A leucine flanked by two glycines sat at the start of a helix in the binding site of large ribosomal subunit protein bL12 from Prochlorococcus marinus, the target of an 87-residue minibinder. Nothing here was measured: structures and outcomes alike were computed.

Target sequence: MSKKTDEILDSLKSLSLLEASELVKQIEEAFGVSAAASAGVVMAAPGAGGGASAAGEAAEEKTEFDVILESFDAAAKIKVLKEVRNATGLGLGEAKAMVEAAPKTIKEGASKEDAEALKKAIEAVGGKVTLK

Starting binder: SFYERALRRQQRILLRIFRIMLRIMKRYGIDPKLIEIVEDTIEYVKQGGESNQEDAIDILKDILEEVEGKDEEVYEILAENIEEVLQ

Predicted starting complex, target first:
Amino acid sequence: MSKKTDEILDSLKSLSLLEASELVKQIEEAFGVSAAASAGVVMAAPGAGGGASAAGEAAEEKTEFDVILESFDAAAKIKVLKEVRNATGLGLGEAKAMVEAAPKTIKEGASKEDAEALKKAIEAVGGKVTLK
Amino acid sequence: SFYERALRRQQRILLRIFRIMLRIMKRYGIDPKLIEIVEDTIEYVKQGGESNQEDAIDILKDILEEVEGKDEEVYEILAENIEEVLQ
């Protein structure tokens, strides 16, 4: 990534950060709270046994799966595009064409674990996925 | 609130950036699929919300990287114009 692109992104992100910081200070003054904004989201990430262990028993089940994007919410199109791009490694344009062609196979021959992970990721953002 | 004003300010800046990108990319004939993504992203940012604006920043990064790889001269034009918006 070039230095110019990095500077542009940093400027955009710092605009959001500066405004949020000023808002937190005003809320703290008005409501008498200290920097308590750190209390929520980080604590929500502990792995409470997030079930990555017992999968993959080969009981004559398919060992390779095709991941089919069936549909998506129009409001989630950009989020689904990002997930498909990450899963396929395609350029943005190719990934967009694939998403717009739904129902469309987006990945072939994925392991059960990879296919389920991709299905879960896309469905979390408003897509619908079928494994075959 | 100040938070809502900050989000609207960032939204306006992002929309301005993507509209400038659209104009330049159309003028120089950059990949029609990327142009469509810019158009989609404009509508996405117009819906509002911090999440949408964060996604748009990610799309901005990806577009700039792809344009840089395809045509460094057009990339420089895009970068200069975007930097002017951010001043």
């Amino acid at each position: 990534m070039s230095k110019k692109t990095d500077e542009i992104l940093d400027s955009l992100k710092s605009l959001s950060l500066l405004e949020a910081s000023e808002l937190v200070k005003q809320i703290e003054e008005a409501f008498g709270v200290s920097a308590a904004a750190s209390a929520g989201v980080v604590m929500a990430a502990p792995g409470a046994g997030g079930g990555a262990s017992a999968a993959g028993e080969a009981a004559e089940e398919k060992t390779e799966f095709d991941v089919i994007l069936e549909s998506f919410d129009a409001a989630a199109k950009i989020k689904v595009l990002k997930e498909v791009r990450n899963a396929t490694g395609l350029g943005l344009g190719e990934a967009k064409a694939m998403v717009e062609a739904a129902p469309k196979t987006i990945k072939e021959g994925a392991s059960k674990e990879d296919a389920e992970a991709l299905k879960k990721a896309i469905e979390a953002v408003g897509g619908k996925v079928t494994l075959k | 609130s100040f938070y809502e004003r900050a989000l609207r300010r960032q939204q306006r800046i992002l929309l301005r950036i993507f509209r400038i990108m659209l104009r330049i990319m159309k003028r120089y004939g950059i990949d029609p699929k990327l142009i469509e993504i810019v158009e989609d992203t404009i509508e996405y940012v117009k819906q509002g919300g911090e999440s949408n604006q964060e996604d748009a920043i990610d799309i901005l990064k990806d577009i700039l990287e792809e344009v840089e790889g395809k045509d460094e001269e057009v990339y420089e034009i895009l970068a200069e114009n975007i930097e002017e918006v951010l001043q």

That leucine, target L92, formed a hydrophobic patch with I78, bordered by the basic K77, K79, K82, R85 and K96. Binder helices 2 and 3 covered it with nonpolar and acidic side chains. Binder helices 1 and 4, with part of helix 3, held the target's N-terminal region around T5, I8 and L12.

The first mutant, F2→Y/Y44→H, was a better predicted binder than the start. Binder position 2 had no stable contact in either form. In helix 2, Y44 had rested on target I78, whereas the smaller histidine reached both I78 and K79. Binder D40 also gained I78, while E66 lost its salt bridge to target R85. Both changes were kept, their separate effects unknown.

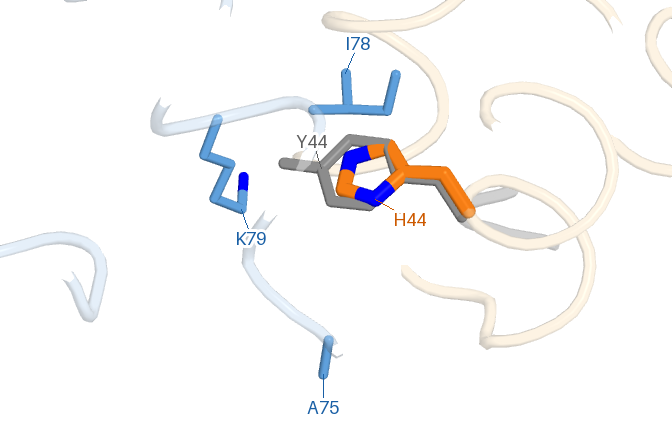
Y44→H beside target A75, I78 and K79, with the old side chain gray, the new one orange and target residues blue. Only one of the repeated predictions is pictured each time, with dashes for its possible hydrogen bonds; the text goes by what most predictions agree on, which may be fewer bonds.

With E36→D/I63→P, predicted binding was weaker than for the best design so far. The shorter acid kept its salt bridge to target K96, and position 63 still only grazed target L92, but binder L34 lost its contact with L92. Proline lacks the amide hydrogen a helix needs, so it may have distorted helix 3.

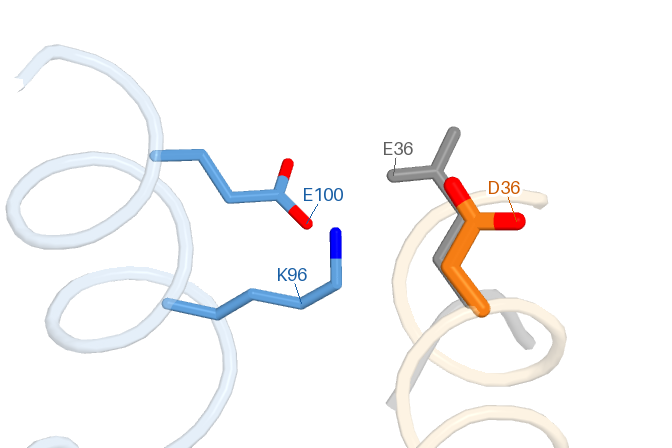
E36→D with target K96 and E100.

A79→V/E80→D, in helix 4, left predicted binding about the same. Valine added target I8 to alanine's contact with K4, while the shortened acid lost a marginal contact with K4. The extra nonpolar contact brought no evident benefit, and neither change was kept.

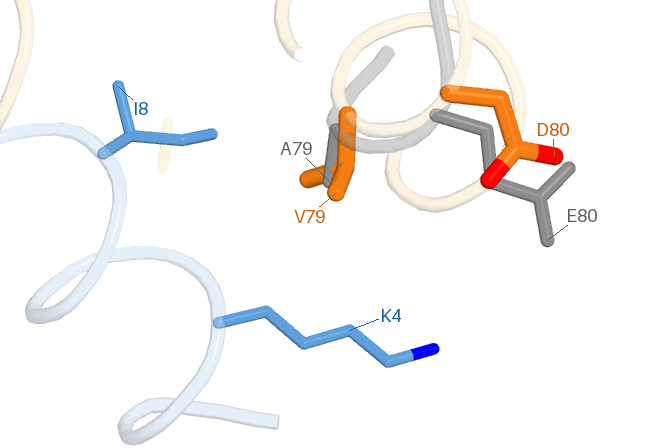
A79→V/E80→D near target K4 and I8.

I59→M/L60→M made no appreciable difference to predicted binding and was set aside. From helix 3, M59 kept target I78 and reached L92, and M60 settled against target L12, which leucine had only brushed. Binder I37 lost target L81, so the flexible methionines may have redistributed the packing without improving it.

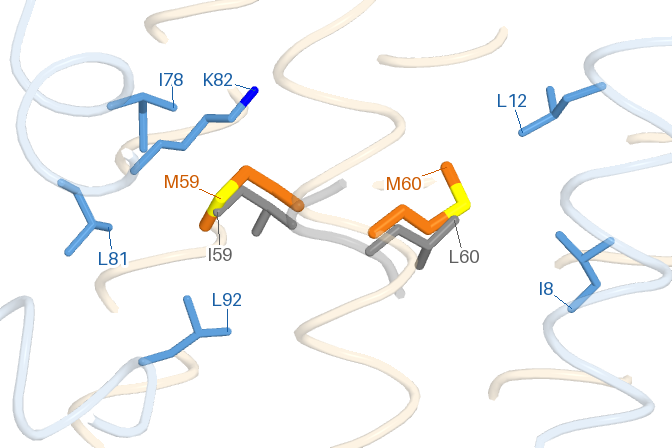
I59→M/L60→M among target I8, L12, I78, L81, K82 and L92.

The mutant N52→Q/E68→H was neither a better nor a poorer predicted binder. Either amide at position 52 remained at the fringe of target K79. H68 made fuller contact with target S2, and binder Q47 gained a hydrogen bond to the backbone of target A75. These peripheral additions apparently counted for little and were not retained.

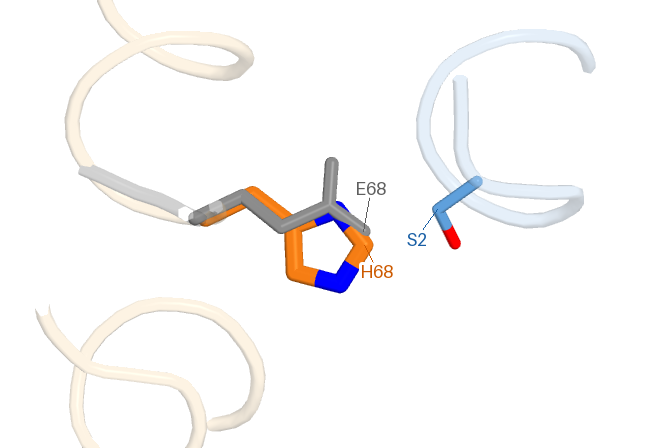
E68→H next to target S2.

Predicted binding held level with D40→L/E68→K, which was not adopted. Binder D40 had formed salt bridges with target K77 and K96 while lying close to the like-charged E100. Leucine instead lay against target K77, I78 and K96, and binder K68 met target S2. Nonpolar contact and relief from repulsion may have offset the lost charge pairs.

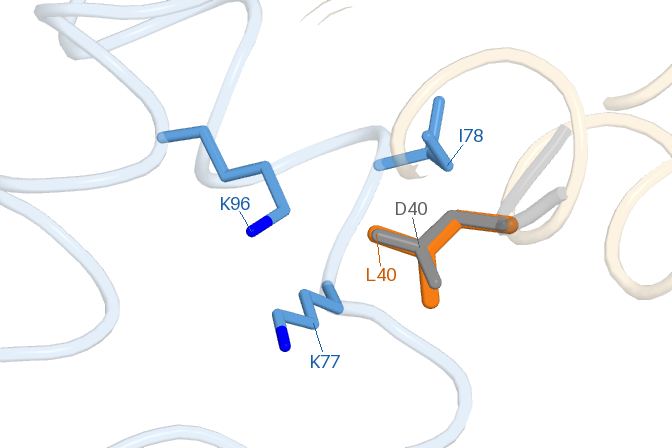
D40→L with target K77, I78 and K96.

D58→R/L64→A gave a poorer predicted binder. Arginine replaced a salt bridge to target K82 with a like charge that scarcely reached it. The pose shifted, moving position 64 from target T5 to A30 and F31, and binder L14 and I17 came off target L12. Either the charge reversal or the smaller side chain could have unseated helix 3.

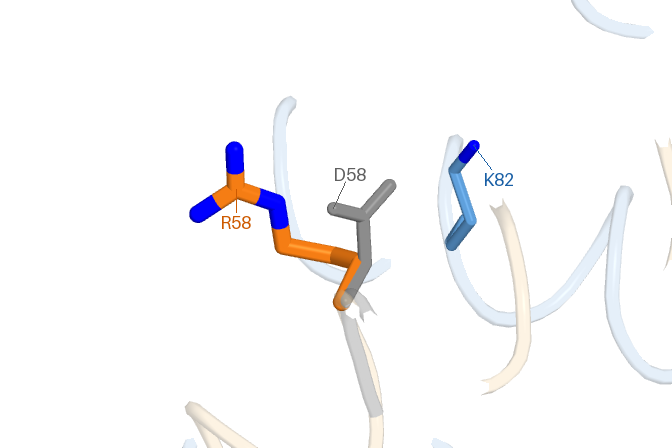
D58→R near target K82, with the old binder laid onto the new pose.

Predicted binding was weaker for E36→R/E66→W. Binder E36 had paired with target K96, but arginine made only glancing contact there. Binder E66 had lain against target L92 and hydrogen-bonded to its backbone, whereas tryptophan found no lasting partner. A carboxylate suits the exposed backbone amides at the start of a helix, so both lost acids were plausible causes.

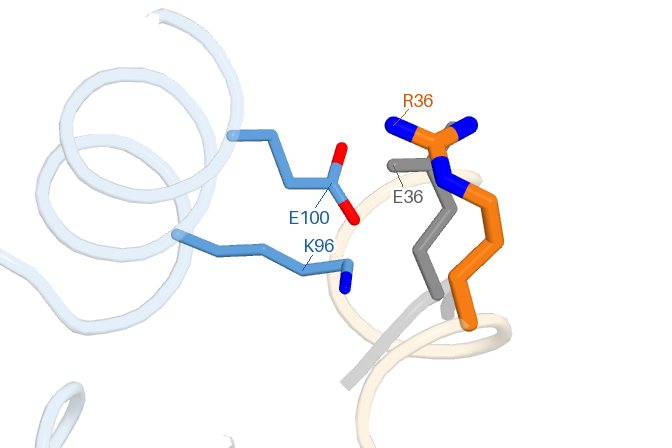
E36→R with target K96 and E100.

N52→E/D55→T matched the best design so far in predicted binding, without replacing it. Binder D55 had formed salt bridges with target K79 and K82. Threonine stayed against those lysines and added target I78, while binder E52 took up a salt bridge to K79. The nearby acid may have compensated for the one removed.

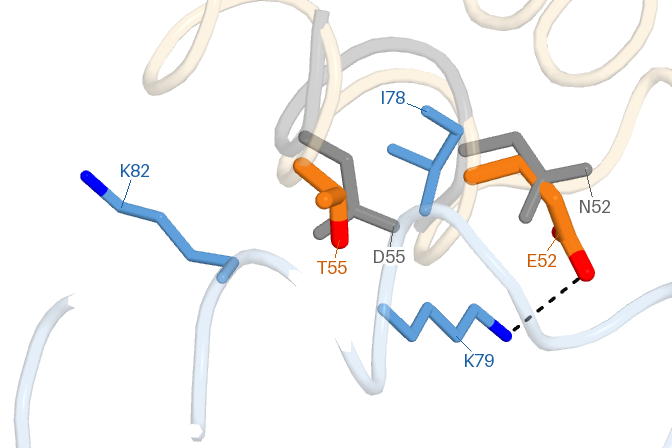
N52→E/D55→T beside target I78, K79 and K82.

With D62→Y/E65→M, predicted binding was stronger. Binder D62 had touched target L92 and formed a salt bridge with R85; tyrosine lay against both, as an aromatic ring can against leucine and the flat end of arginine. M65 made firmer contact with target M1 than glutamate had. Broader packing from helix 3 probably helped, and both changes were carried forward.

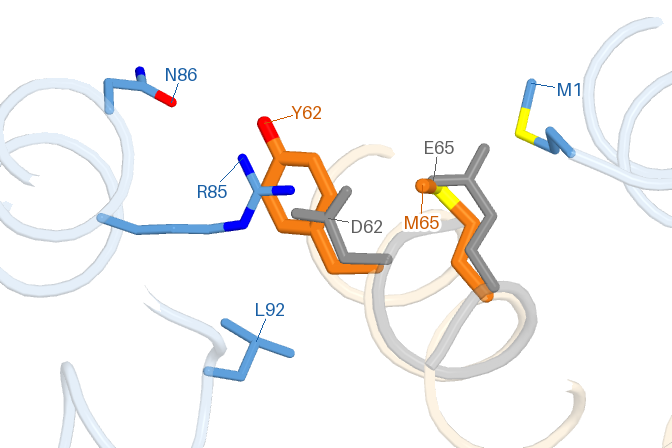
D62→Y/E65→M with target M1, R85, N86 and L92.

A6→S/E36→K was a far poorer predicted binder. Binder A6, in helix 1, had touched target E19, and E36 had paired with target K96. The mutant could not be placed reliably on the target, so its new contacts were unknown. Repulsion between the new lysine and K96 was plausible, though serine's lower preference for helices could also have contributed.

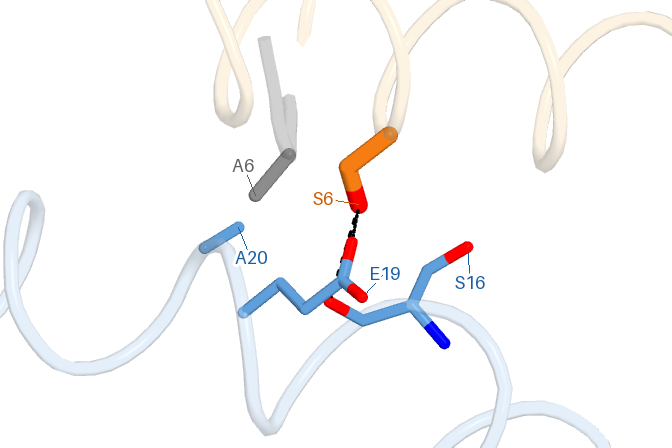
A6→S near target S16, E19 and A20.

L34→V/D55→Y made predicted binding much weaker. Binder L34 had covered target L92, and D55 had paired with target K79 and K82. No trustworthy arrangement of the complex emerged. Valine might have fallen short of L92, while a bulky, neutral tyrosine might have fitted poorly between the lysines.

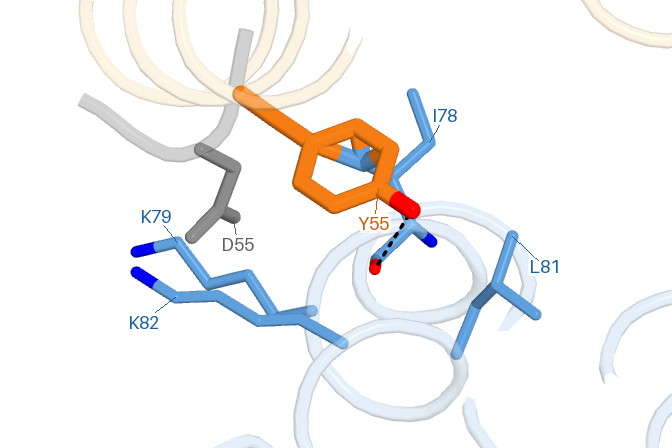
D55→Y among target I78, K79, L81 and K82.

The mutant I17→L/Y75→D had weaker predicted binding. From helix 4, Y75 had hydrogen-bonded to target S2 and T5, but the much shorter aspartate hardly reached T5. The binder shifted, position 17 traded target L12 for a faint contact with L23, and binder L14 also left L12. Both changes lay against the target's N-terminal region, and either could have loosened that hold.

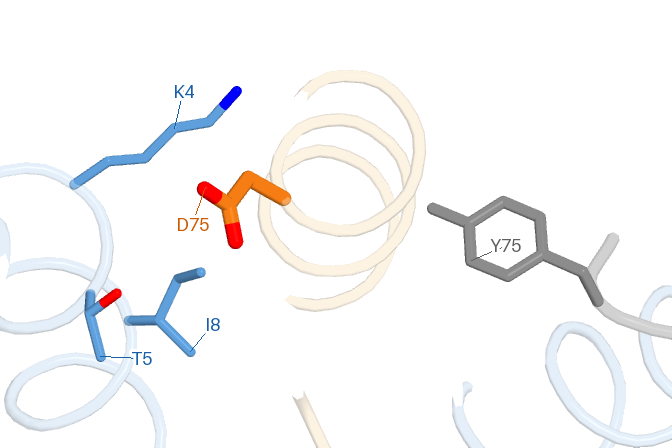
Y75→D near target K4, T5 and I8, with the old binder superposed on the new pose.

Y2→L/I37→A produced a comparable predicted binder and was not kept. Position 2 still had no regular target partner. Binder I37 had touched target L81, L92 and K96, of which alanine retained only L92. Binder I59 and I63 gained contact with L92, perhaps making up for the missing bulk.

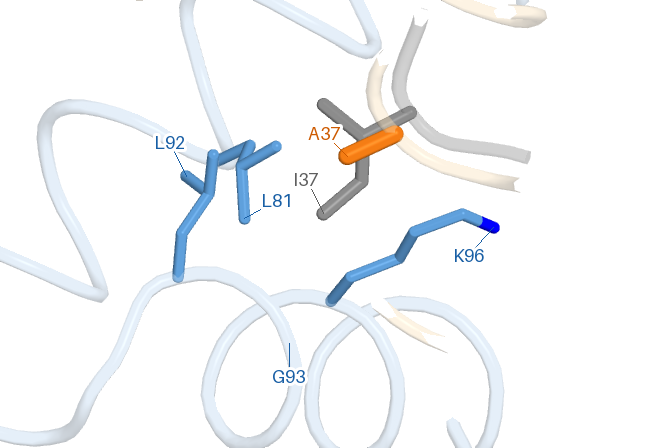
I37→A with target L81, L92, G93 and K96.

For K61→M/L64→P, predicted binding came out weaker. Position 61 moved from target M1 and L9 to L12, and position 64 left target T5 for a slight touch on I8. In the altered pose, binder L14 and I17 lost target L12, and binder L34 lost target L92. Proline may have disturbed helix 3, though its effect was not separated from methionine's.

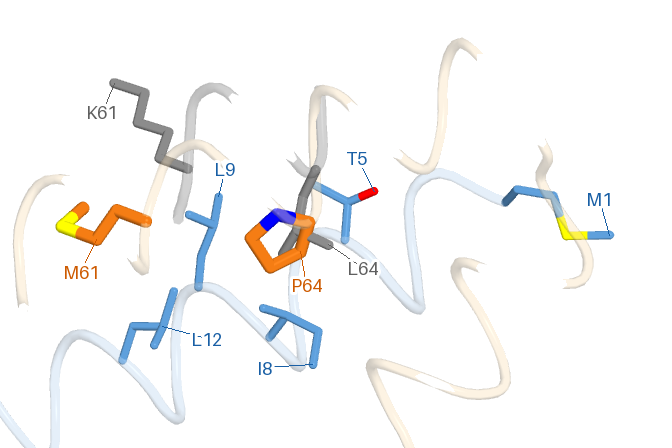
K61→M/L64→P beside target M1, T5, I8, L9 and L12.

Q47→R/K61→G yielded a better predicted binder. Arginine kept glutamine's contact with target A75. Glycine gave up lysine's packing against target M1 and L9, only skimming T5 and L9, but binder I57 now met target L12 and K13, and binder L60 met L9. Removing the long side chain may have let helix 3 settle closer. Although binder D40 lost its salt bridge to target K96, both changes joined the best design so far.

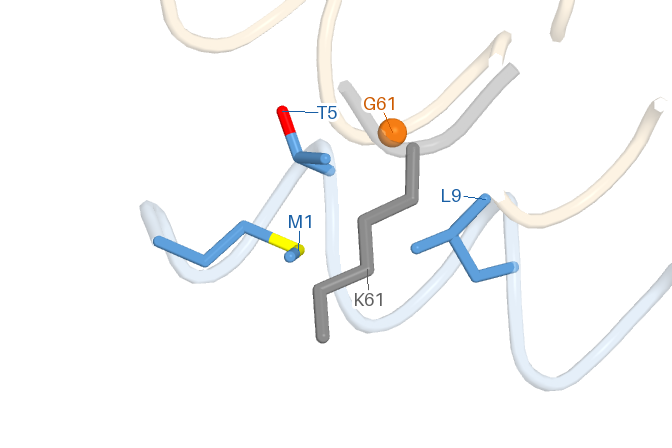
K61→G near target M1, T5 and L9.

L64→I/E68→F led to weaker predicted binding. The binder moved, taking position 64 from target T5 to I27, and position 68 lost its faint contact with target S2. Binder I13 came away from target L15, as did binder L14 and I17 from L12. Alanine, proline and isoleucine at position 64 had each accompanied a shift, suggesting that leucine's shape mattered, although none was tested alone.

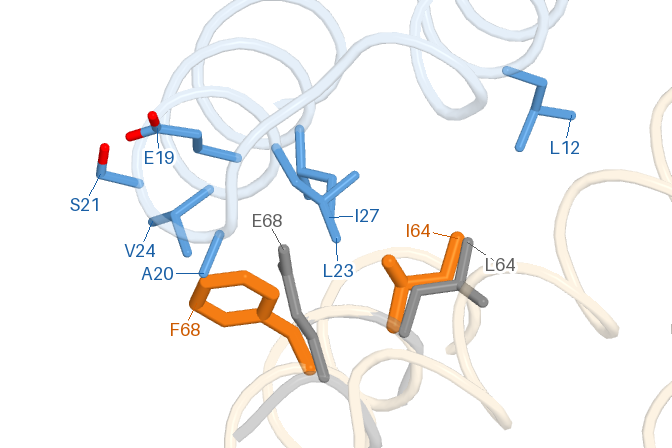
L64→I/E68→F with target L12, E19, L23, V24 and I27, the old binder overlaid on the new pose.

Predicted binding was far weaker with D55→H/L86→N. The changes removed the acid facing target K79 and K82 and put a polar amide where binder L86 had covered target I8 and L12. The modelled placement was too uncertain to give new contacts. Disturbing both target surfaces at once was a possible explanation.

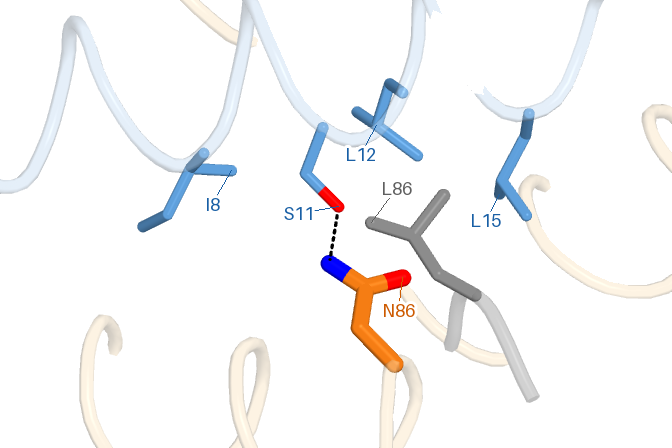
L86→N beside target I8, S11, L12 and L15.

The best design overall carried F2→Y/Y44→H/Q47→R/K61→G/D62→Y/E65→M. It was a far better predicted binder than the start, with a confidently modelled interface.

Final binder: SYYERALRRQQRILLRIFRIMLRIMKRYGIDPKLIEIVEDTIEHVKRGGESNQEDAIDILGYILMEVEGKDEEVYEILAENIEEVLQ

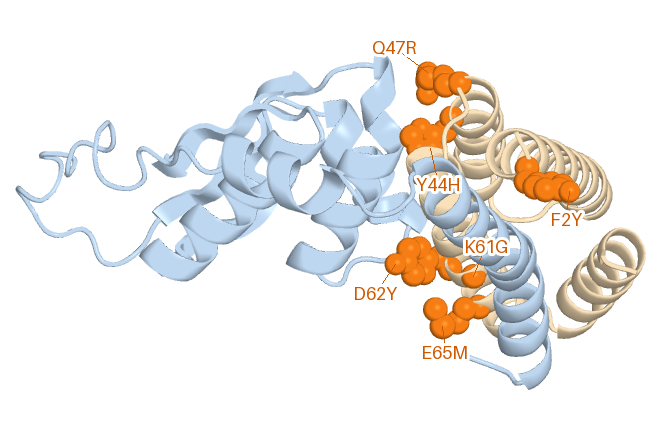
The final complex, with the target pale blue, the binder pale orange and side chains that differ from the start as orange spheres.

The predictions favored a binder that held two target surfaces together, though paired changes left each position's role an inference. At the target's N-terminal region, this meant nonpolar binder residues I13, L14, I17, I57, L60, I82 and L86 around target I8, L9, L12 and L15. It also meant leucine at binder position 64 and a hydrogen-bonding tyrosine at 75 against target T5, with room for glycine at 61.

On the other surface, the predictions favored binder L34 and aromatic Y62 against target L92, and binder H44 and I59 against target I78. Binder acids at 36, 55 and 58 matched target K96, K79 and K82, and binder E66 accepted a backbone hydrogen bond from L92. Some latitude remained: the binder tolerated alanine at 37, leucine at 40, and threonine at 55 alongside an acid at 52. Extra contacts did not by themselves ensure stronger predicted binding. The predictions disfavored mutants with positive charges facing target K82 or K96, rings at binder position 55, proline in helix 3, or replacements for binder L64, Y75 and L86.